# Reading a nanobody's interface with XisI

The surface our binder covers is mostly helical, with loops at its edges, and it mixes charged side chains with aromatic and other nonpolar ones. It belongs to the XisI protein of Phaeodactylibacter, and the binder is a 121-residue nanobody. Every structure and outcome here is computed rather than measured, with binding judged from modelled complexes.

Target sequence: MDKIARYSHYITTLLNRYAQEPVANQEGVGYQVVYDLKSHHYLLLRLGWTEDAYIHYCTIHLDIIDEKIWLQQNNSDLLIADELVGMGVDRNDIIMGTDPAYIRNPSDFAAA

Starting nanobody: QVQLQESGGGLVQAGGSLRLSCAASGRTDGIYEMGWYRQAPGKERELVATILVGGSTKYADSVRGRFTIARDNAKNTVYLQMNSLNPEDTAVYYCNAKQFSEDTPEDYDYWGQGTQVTVSS

Structure prediction before any mutation:
Amino acid sequence: MDKIARYSHYITTLLNRYAQEPVANQEGVGYQVVYDLKSHHYLLLRLGWTEDAYIHYCTIHLDIIDEKIWLQQNNSDLLIADELVGMGVDRNDIIMGTDPAYIRNPSDFAAA
Amino acid sequence: QVQLQESGGGLVQAGGSLRLSCAASGRTDGIYEMGWYRQAPGKERELVATILVGGSTKYADSVRGRFTIARDNAKNTVYLQMNSLNPEDTAVYYCNAKQFSEDTPEDYDYWGQGTQVTVSS
Repeated sequence: MDKIARYSHYITTLLNRYAQEPVANQEGVGYQVVYDLKSHHYLLLRLGWTEDAYIHYCTIHLDIIDEKIWLQQNNSDLLIADELVGMGVDRNDIIMGTDPAYIRNPSDFAAA
Repeated sequence: QVQLQESGGGLVQAGGSLRLSCAASGRTDGIYEMGWYRQAPGKERELVATILVGGSTKYADSVRGRFTIARDNAKNTVYLQMNSLNPEDTAVYYCNAKQFSEDTPEDYDYWGQGTQVTVSS
């Protein structure tokens, strides 16, 4: 199985597992996964009615870009980077997409 | 290709503690989740606690705060510390492991033989 297919499988395994959890004390709120397997976008959404508000937001968003996994959003207690490494992802293939580019690649920003 | 060896079950008085362990042996590369399920007479098997290879845990509501799952990746062993036991915890406890396949799209799912935990009042 090629590298992108393995990474996709690891990602969907994590997100599918988390999506099966009920949201504590929020019976009207649940998880939903949305995958674009062609362009490699992987989202876990949280949506529904609380007691008095409608919520709809992205809890987790991962992309595969150029054979690397970009952690674009993680508003969960899941240790995504550690889990991916434990599953077999090369640590150098995980990019913290929430960090600005000068933190991820310091080549253009002089150490301030 | 993975064998699970459970230990630590037994009889304990209400309020007491037990520690279960489950060691995985054989071709253990690719095991990404281990955990414990239990089945009481006349009931369906239910999740108790699981732990992912990177450390993330999941607990059933009925055991949260009383049970703690931990994993020793070097030994491929998972532990369940069970505190403040009550008679409703009486069940056969099964170890479970899930493993990625290198060559097929389907993951492997392994179960232990089960170990009896009996909590007397």

Numbering runs sequentially along each chain and follows no antibody convention. At the outset, the nanobody's CDR1 loop meets target T13, R17 and M87, CDR2 lies across R17, E21, E83, G86 and M87, and CDR3 covers the area around H9. This design is the current lead until a variant improves on it.

## G55P/D107Y

Binder G55, in CDR2, hydrogen-bonds through its backbone to target E83, while D107, in CDR3, hydrogen-bonds to target H9. Should we expect G55P/D107Y to leave binding intact, or change it?

Result: Predicted binding changes, much for the worse, and the nanobody has no reliable placement. Proline lacks the backbone NH that a carboxylate accepts a hydrogen bond from, which may matter, though D107Y could share the blame.

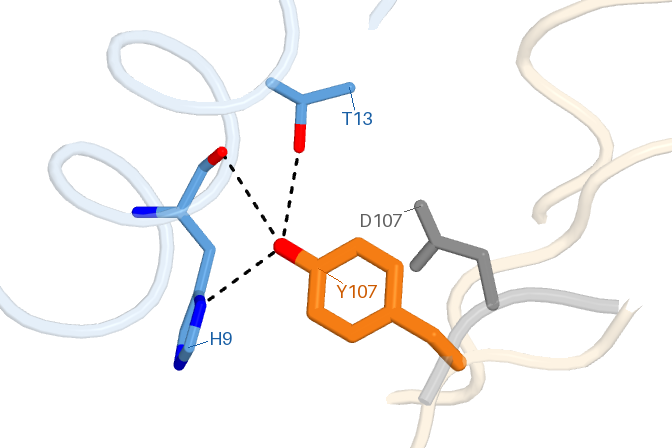
D107Y near target H9 and T13, with the old side chain gray, the new one orange and target residues blue. Here and below, any dashes link polar atoms that lie close in one sampled model; some don't hold up in repeat predictions, and the text doesn't count them.

## L52I/G55A

In CDR2, binder L52 rests against target R17 and E83, the glutamate that G55 also bonds to. Is L52I/G55A an upgrade?

Result: No, a large predicted downgrade, with no trustworthy docking. Both changes look mild, but a shifted branch or an added methyl could crowd a closely fitted loop.

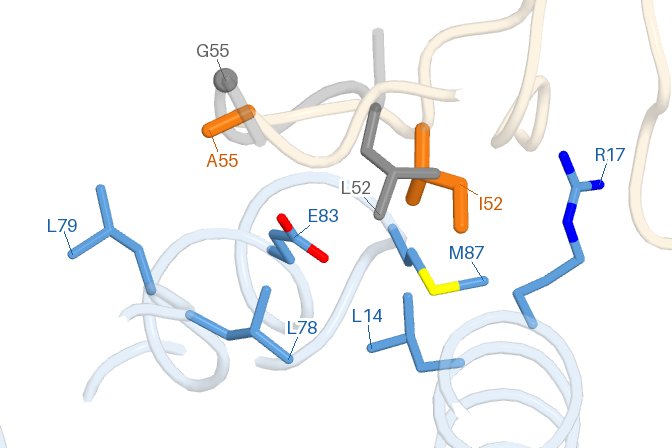
L52I/G55A among target residues including R17, L78 and E83.

## V53D

Consider V53D, which replaces a CDR2 valine nestled against target G86 and M87. Does it raise, lower, or preserve predicted binding?

Result: It lowers it sharply, leaving the binding geometry uncertain. Aspartate would probably have to shed water against a nonpolar patch that offers its charge no partner.

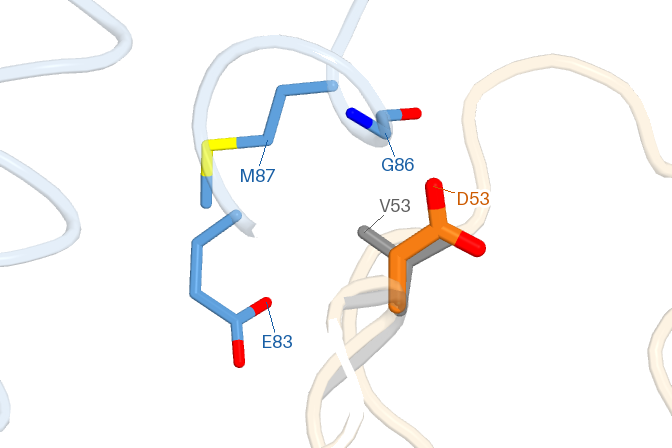
V53D laid onto the earlier design's pose, beside target E83, G86 and M87.

## S56D/F100S

Binder S56, in CDR2, hydrogen-bonds to target E83 through backbone and side chain, and F100, in CDR3, lies against target H9, Y10, T13 and M87. Would the S56D/F100S variant bind less well than the current lead?

Result: Yes, far less well in the prediction, and no convincing complex emerges. Repulsion from E83 and loss of the aromatic ring are both plausible causes.

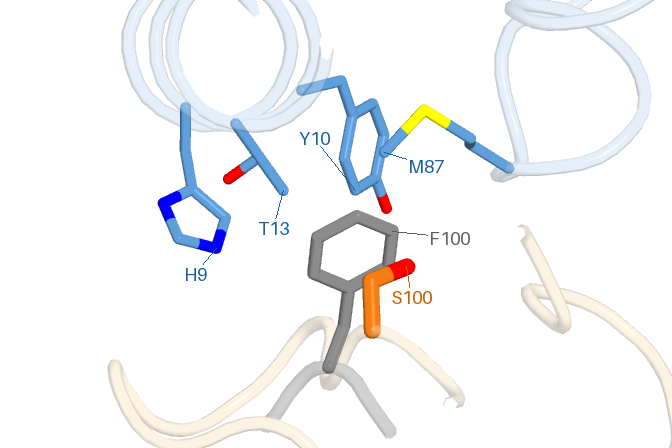
F100S facing target H9, Y10, T13 and M87.

## G54N

The backbone of binder G54, in CDR2, also hydrogen-bonds to target E83. Should we expect G54N to alter binding, or leave it alone?

Result: Modelled binding becomes much worse, and the pose is unresolved. Glycine adopts backbone angles that most residues resist and takes up minimal room, so this turn may depend on either property.

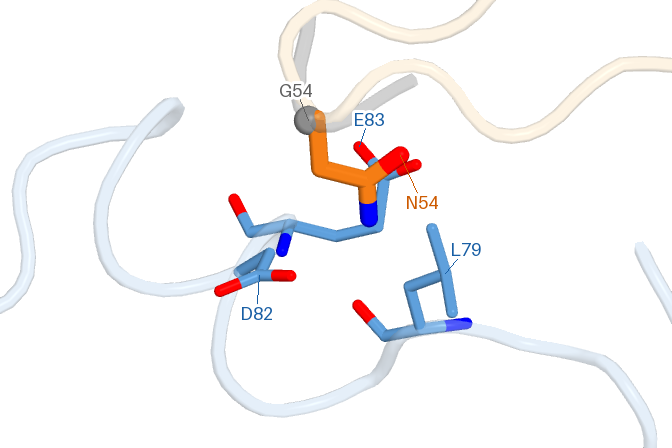
G54N superimposed on the earlier design's pose, near target L79, D82 and E83.

## Y32H/G54H

Binder Y32, in CDR1, leans on target T13 and M87, while G54 holds E83 through its backbone. Is Y32H/G54H an upgrade?

Result: No, a steep computed downgrade, without a dependable pose. Given G54N, losing the glycine may be enough, so we learn little about the smaller, more polar ring at position 32.

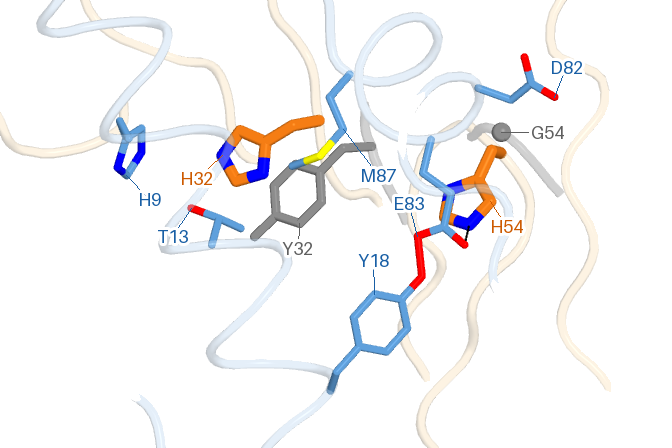
Y32H/G54H with target residues including T13, D82, E83 and M87.

## G55T/F100W

Take G55T/F100W, which alters a glycine bonded to target E83 and enlarges the ring covering target H9, Y10, T13 and M87. Does predicted binding rise, fall, or hold?

Result: It falls a long way. Binder T55 only grazes E83, and W100 contacts target M1, R6, H9 and Y10, leaving T13 and M87. Binder K58 also stops resting against target R17. The lost hydrogen bond and the displaced ring could each contribute.

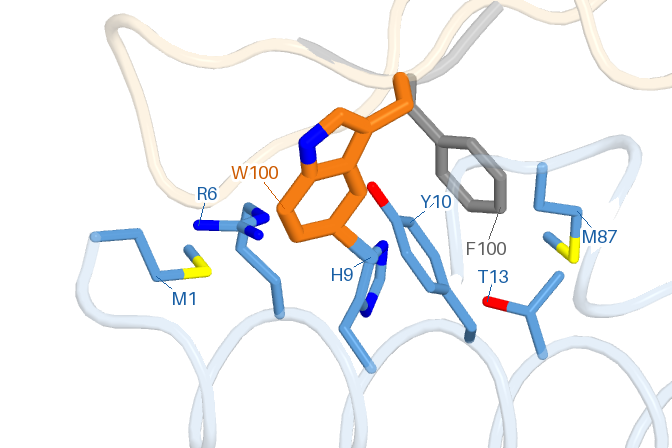
F100W amid target M1, R6, H9, Y10, T13 and M87.

## F100P

Now the binder's phenylalanine over target H9, Y10, T13 and M87 changes alone. Would the F100P variant bind less well than the current lead?

Result: Yes, it is predicted to bind far less well, and its position on the target is unclear. Proline removes a broad aromatic face and constrains the backbone, either of which could unseat CDR3.

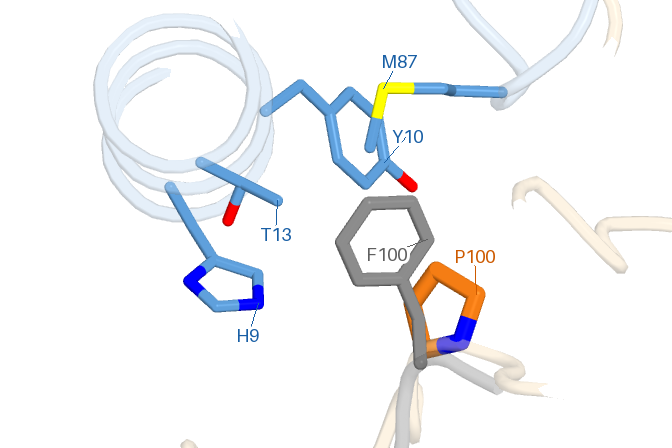
F100P beside target H9, Y10, T13 and M87.

## V53S/P105N

Binder V53 sits against target G86 and M87, whereas P105, in CDR3, merely brushes target H9. Should we expect binding to come through V53S/P105N unchanged?

Result: No, computed binding is much worse, with no credible docking. A polar residue at position 53 is the natural suspect after V53D, but we cannot separate it from P105N.

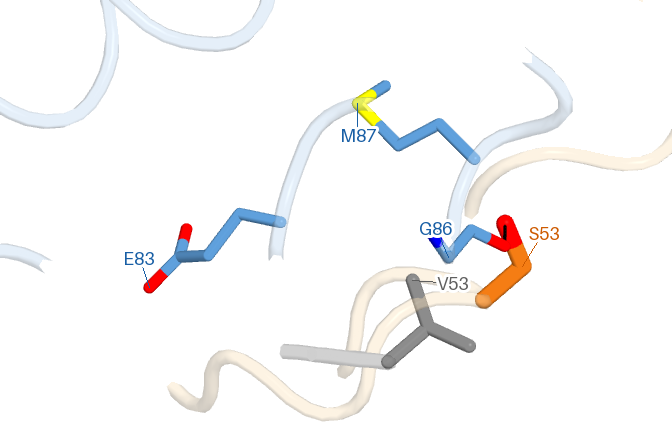
V53S next to target E83, G86 and M87.

## L52V

L52V shortens the binder side chain that lies against target R17 and E83. Is it an upgrade?

Result: No, a major predicted downgrade, and the complex is too uncertain to read. Valine is still hydrophobic, so leucine's reach or shape probably matters. Like the isoleucine tried earlier, valine branches close to the backbone.

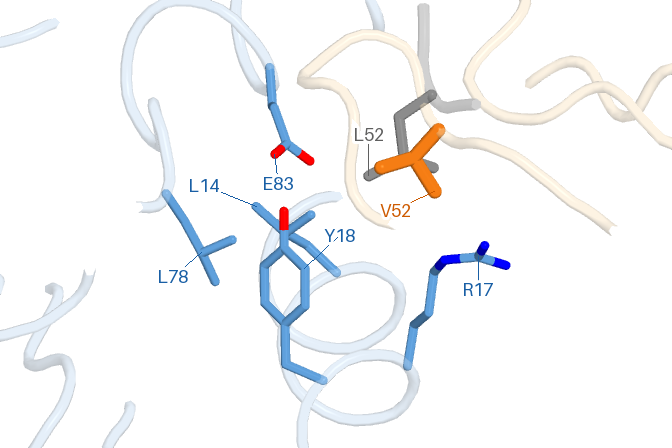
L52V with target L14, R17, Y18, L78 and E83.

## E33S

Consider E33S, at a CDR1 glutamate that lies along target R17 and forms a salt bridge with it. Does this raise, lower, or preserve modelled binding?

Result: It lowers it greatly. Binder S33 hardly reaches R17. The positive charge of binder K58 no longer sits close to that arginine, but any relief apparently fails to repay the missing salt bridge.

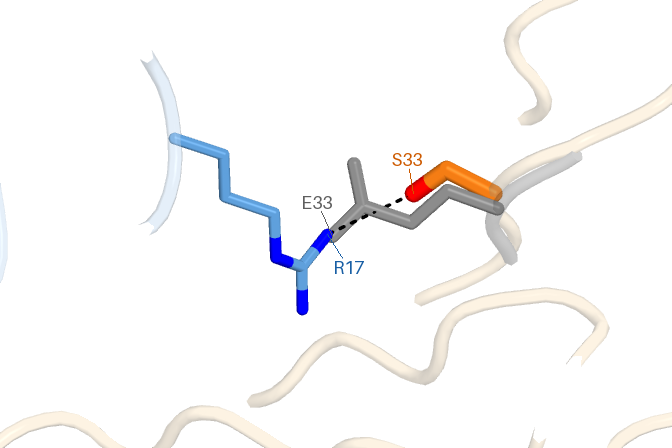
E33S opposite target R17.

## S56R

Binder S56 engages target E83 with both its hydroxyl and its backbone. Would the S56R variant bind less well than the current lead?

Result: No, it is predicted to bind better, and it becomes the current lead. R56 keeps the backbone bond to E83, lies against target Y18 and forms salt bridges with E21 and D77. A long, positive side chain likely helps by reaching acids beyond serine's range.

Elsewhere, binder E102 gains a backbone-to-backbone hydrogen bond with target M1, while binder E33 and K58 lose their close packing with R17 and E21, respectively.

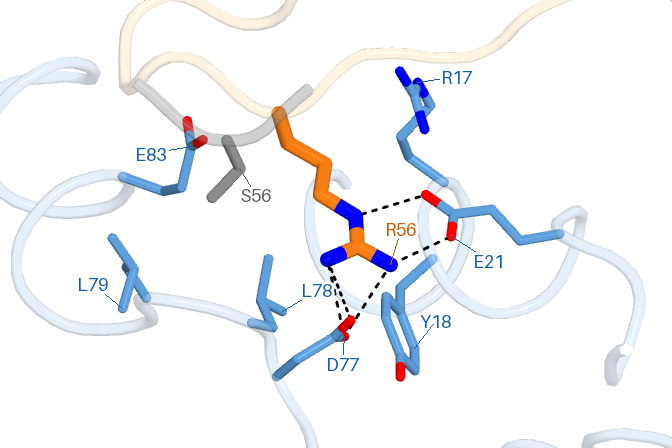
S56R among target residues including Y18, E21, D77 and E83.

## G54K/G55N

With R56 carried forward, binder G54 and G55 still offer their backbones to target E83. Should we expect G54K/G55N to leave binding intact, or change it?

Result: The prediction changes, heavily for the worse, and yields no settled pose. Lysine near an acidic surface sounds attractive, but the shape of the glycine turn probably counts for more than added charge.

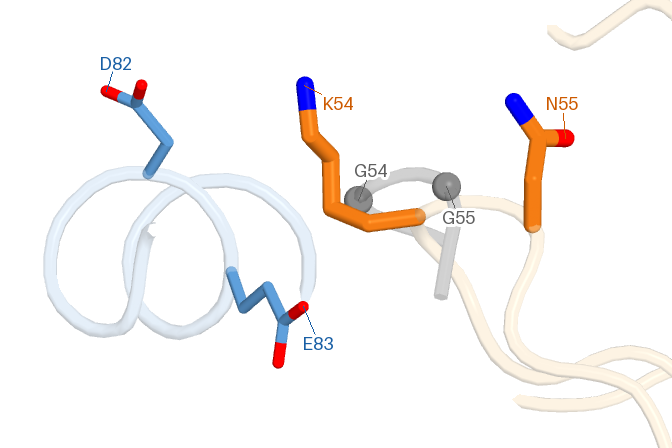
G54K/G55N alongside target D82 and E83.

## V53L/K58E

Binder V53 contacts target G86 and M87. K58, also in CDR2, hydrogen-bonds to target Q20 and lies against R17 despite their like charges. Is V53L/K58E an upgrade?

Result: No, a severe modelled downgrade, with no reliable contacts to explain it. Leucine may be too bulky for valine's place, and glutamate, though complementary to R17, might repel target E21.

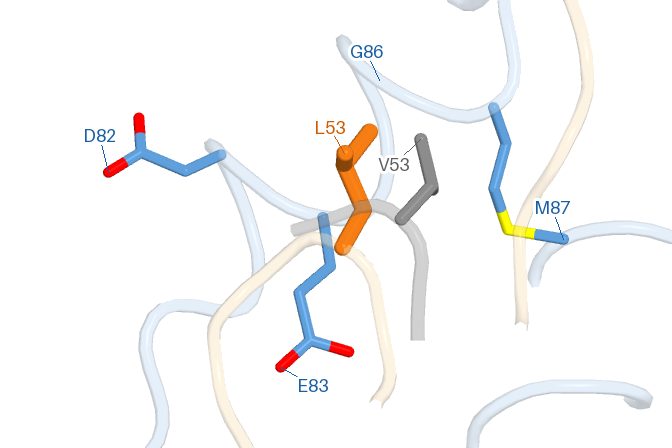
V53L near target D82, E83, G86 and M87.

## T50N/G55S

Binder T50, in CDR2, hydrogen-bonds to target R17, as the G55 backbone does to E83. Does T50N/G55S raise, lower, or preserve predicted binding?

Result: It lowers it substantially, and the docking is left in doubt. Every variant lacking G55 has fared badly, which suggests the glycine matters, although each carries another mutation too. The effect of T50N alone is unknown.

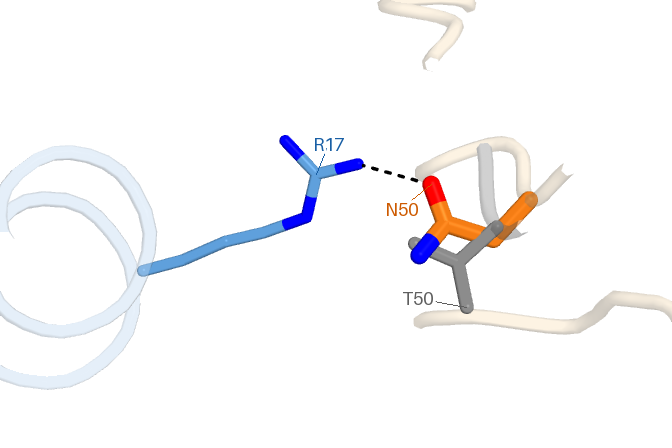
T50N beside target R17.

## K58F/P105T

Binder K58 bonds to target Q20 and holds its positive charge against R17, while P105 only skims target M1 and H9. Would the K58F/P105T variant bind less well than the current lead?

Result: No, it is expected to bind better, and both mutations join S56R in the current lead. F58 lies against target R17 and E21, and T105 meets M1. Binder F100 also reaches M1, and E102 gains packing and a salt bridge with target R6. In exchange, binder L52 loses its contact with R17, and R56 loses Y18 and its bridge to E21.

A neutral ring plausibly covers R17 without lysine's repulsion, but neither mutation is tested alone.

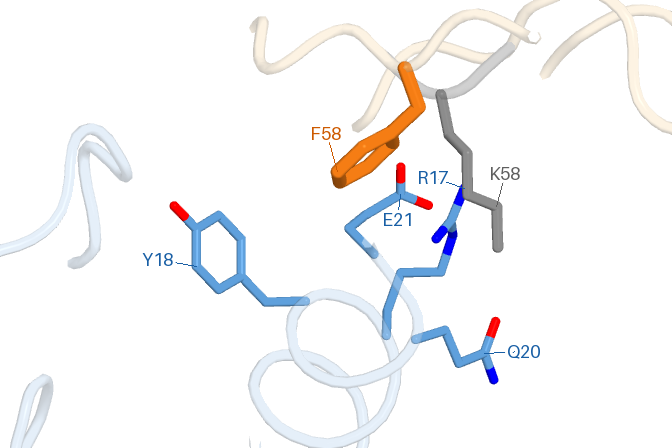
K58F with target R17, Y18, Q20 and E21.

## G30Y/Y32F

In CDR1, binder G30 has no consistent contact with the target, and Y32 rests on target T13 and M87. Should we expect G30Y/Y32F to leave binding intact, or change it?

Result: Predicted binding changes for the better, and both mutations enter the current lead. Y30 lightly brushes target Y10, M87 and G88, while F32 keeps T13 and M87. Binder F100 settles back against T13 and M87 and leaves M1, T105 gains target H9, and E102 loses its hold on R6.

The mutated residues add little direct contact, so the benefit may come from how CDR3 sits. We cannot say which mutation is responsible.

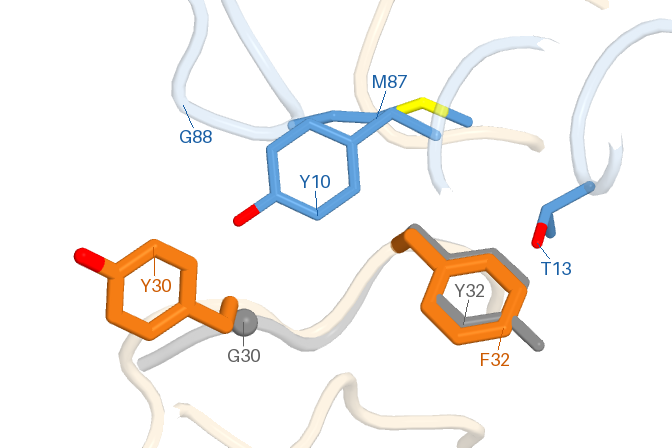
G30Y/Y32F near target Y10, T13, M87 and G88.

## G30Y/Y32F/S56R/K58F/P105T

The best design overall carries these five mutations. Its predicted binding is far better than the starting nanobody's, and its interface is modelled with confidence.

Final nanobody: QVQLQESGGGLVQAGGSLRLSCAASGRTDYIFEMGWYRQAPGKERELVATILVGGRTFYADSVRGRFTIARDNAKNTVYLQMNSLNPEDTAVYYCNAKQFSEDTTEDYDYWGQGTQVTVSS

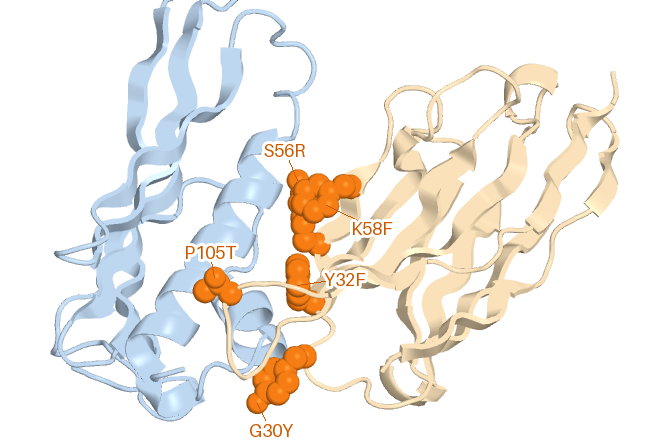
The whole final complex, with the target pale blue, the binder pale orange and side chains that differ from the start as orange spheres.

So what does this target want from a binder? The predictions favor secure partners for target R17 and E83. R17 takes a salt bridge from binder E33 and a hydrogen bond from T50, with an aromatic ring at position 58 spanning R17, Y18 and E21. E83 takes backbone hydrogen bonds from binder positions 54 to 56, with glycines at 54 and 55 and leucine alongside at 52. Arginine at 56 reaches onward to target D77 and L78.

Around target M87, the predictions favor fitted nonpolar side chains: valine at binder position 53, an aromatic ring at 32, and phenylalanine at 100, which extends over target H9, Y10 and T13. Binder T105 and D107 complete the edge at H9.

The changes most clearly disfavored, because each is tested alone, are shortening binder L52, putting aspartate at 53, replacing G54 with asparagine, trading E33 for serine and putting proline at 100. Paired mutations also counsel against replacing G55. The predictions favor keeping that core intact and seeking gains at its margins.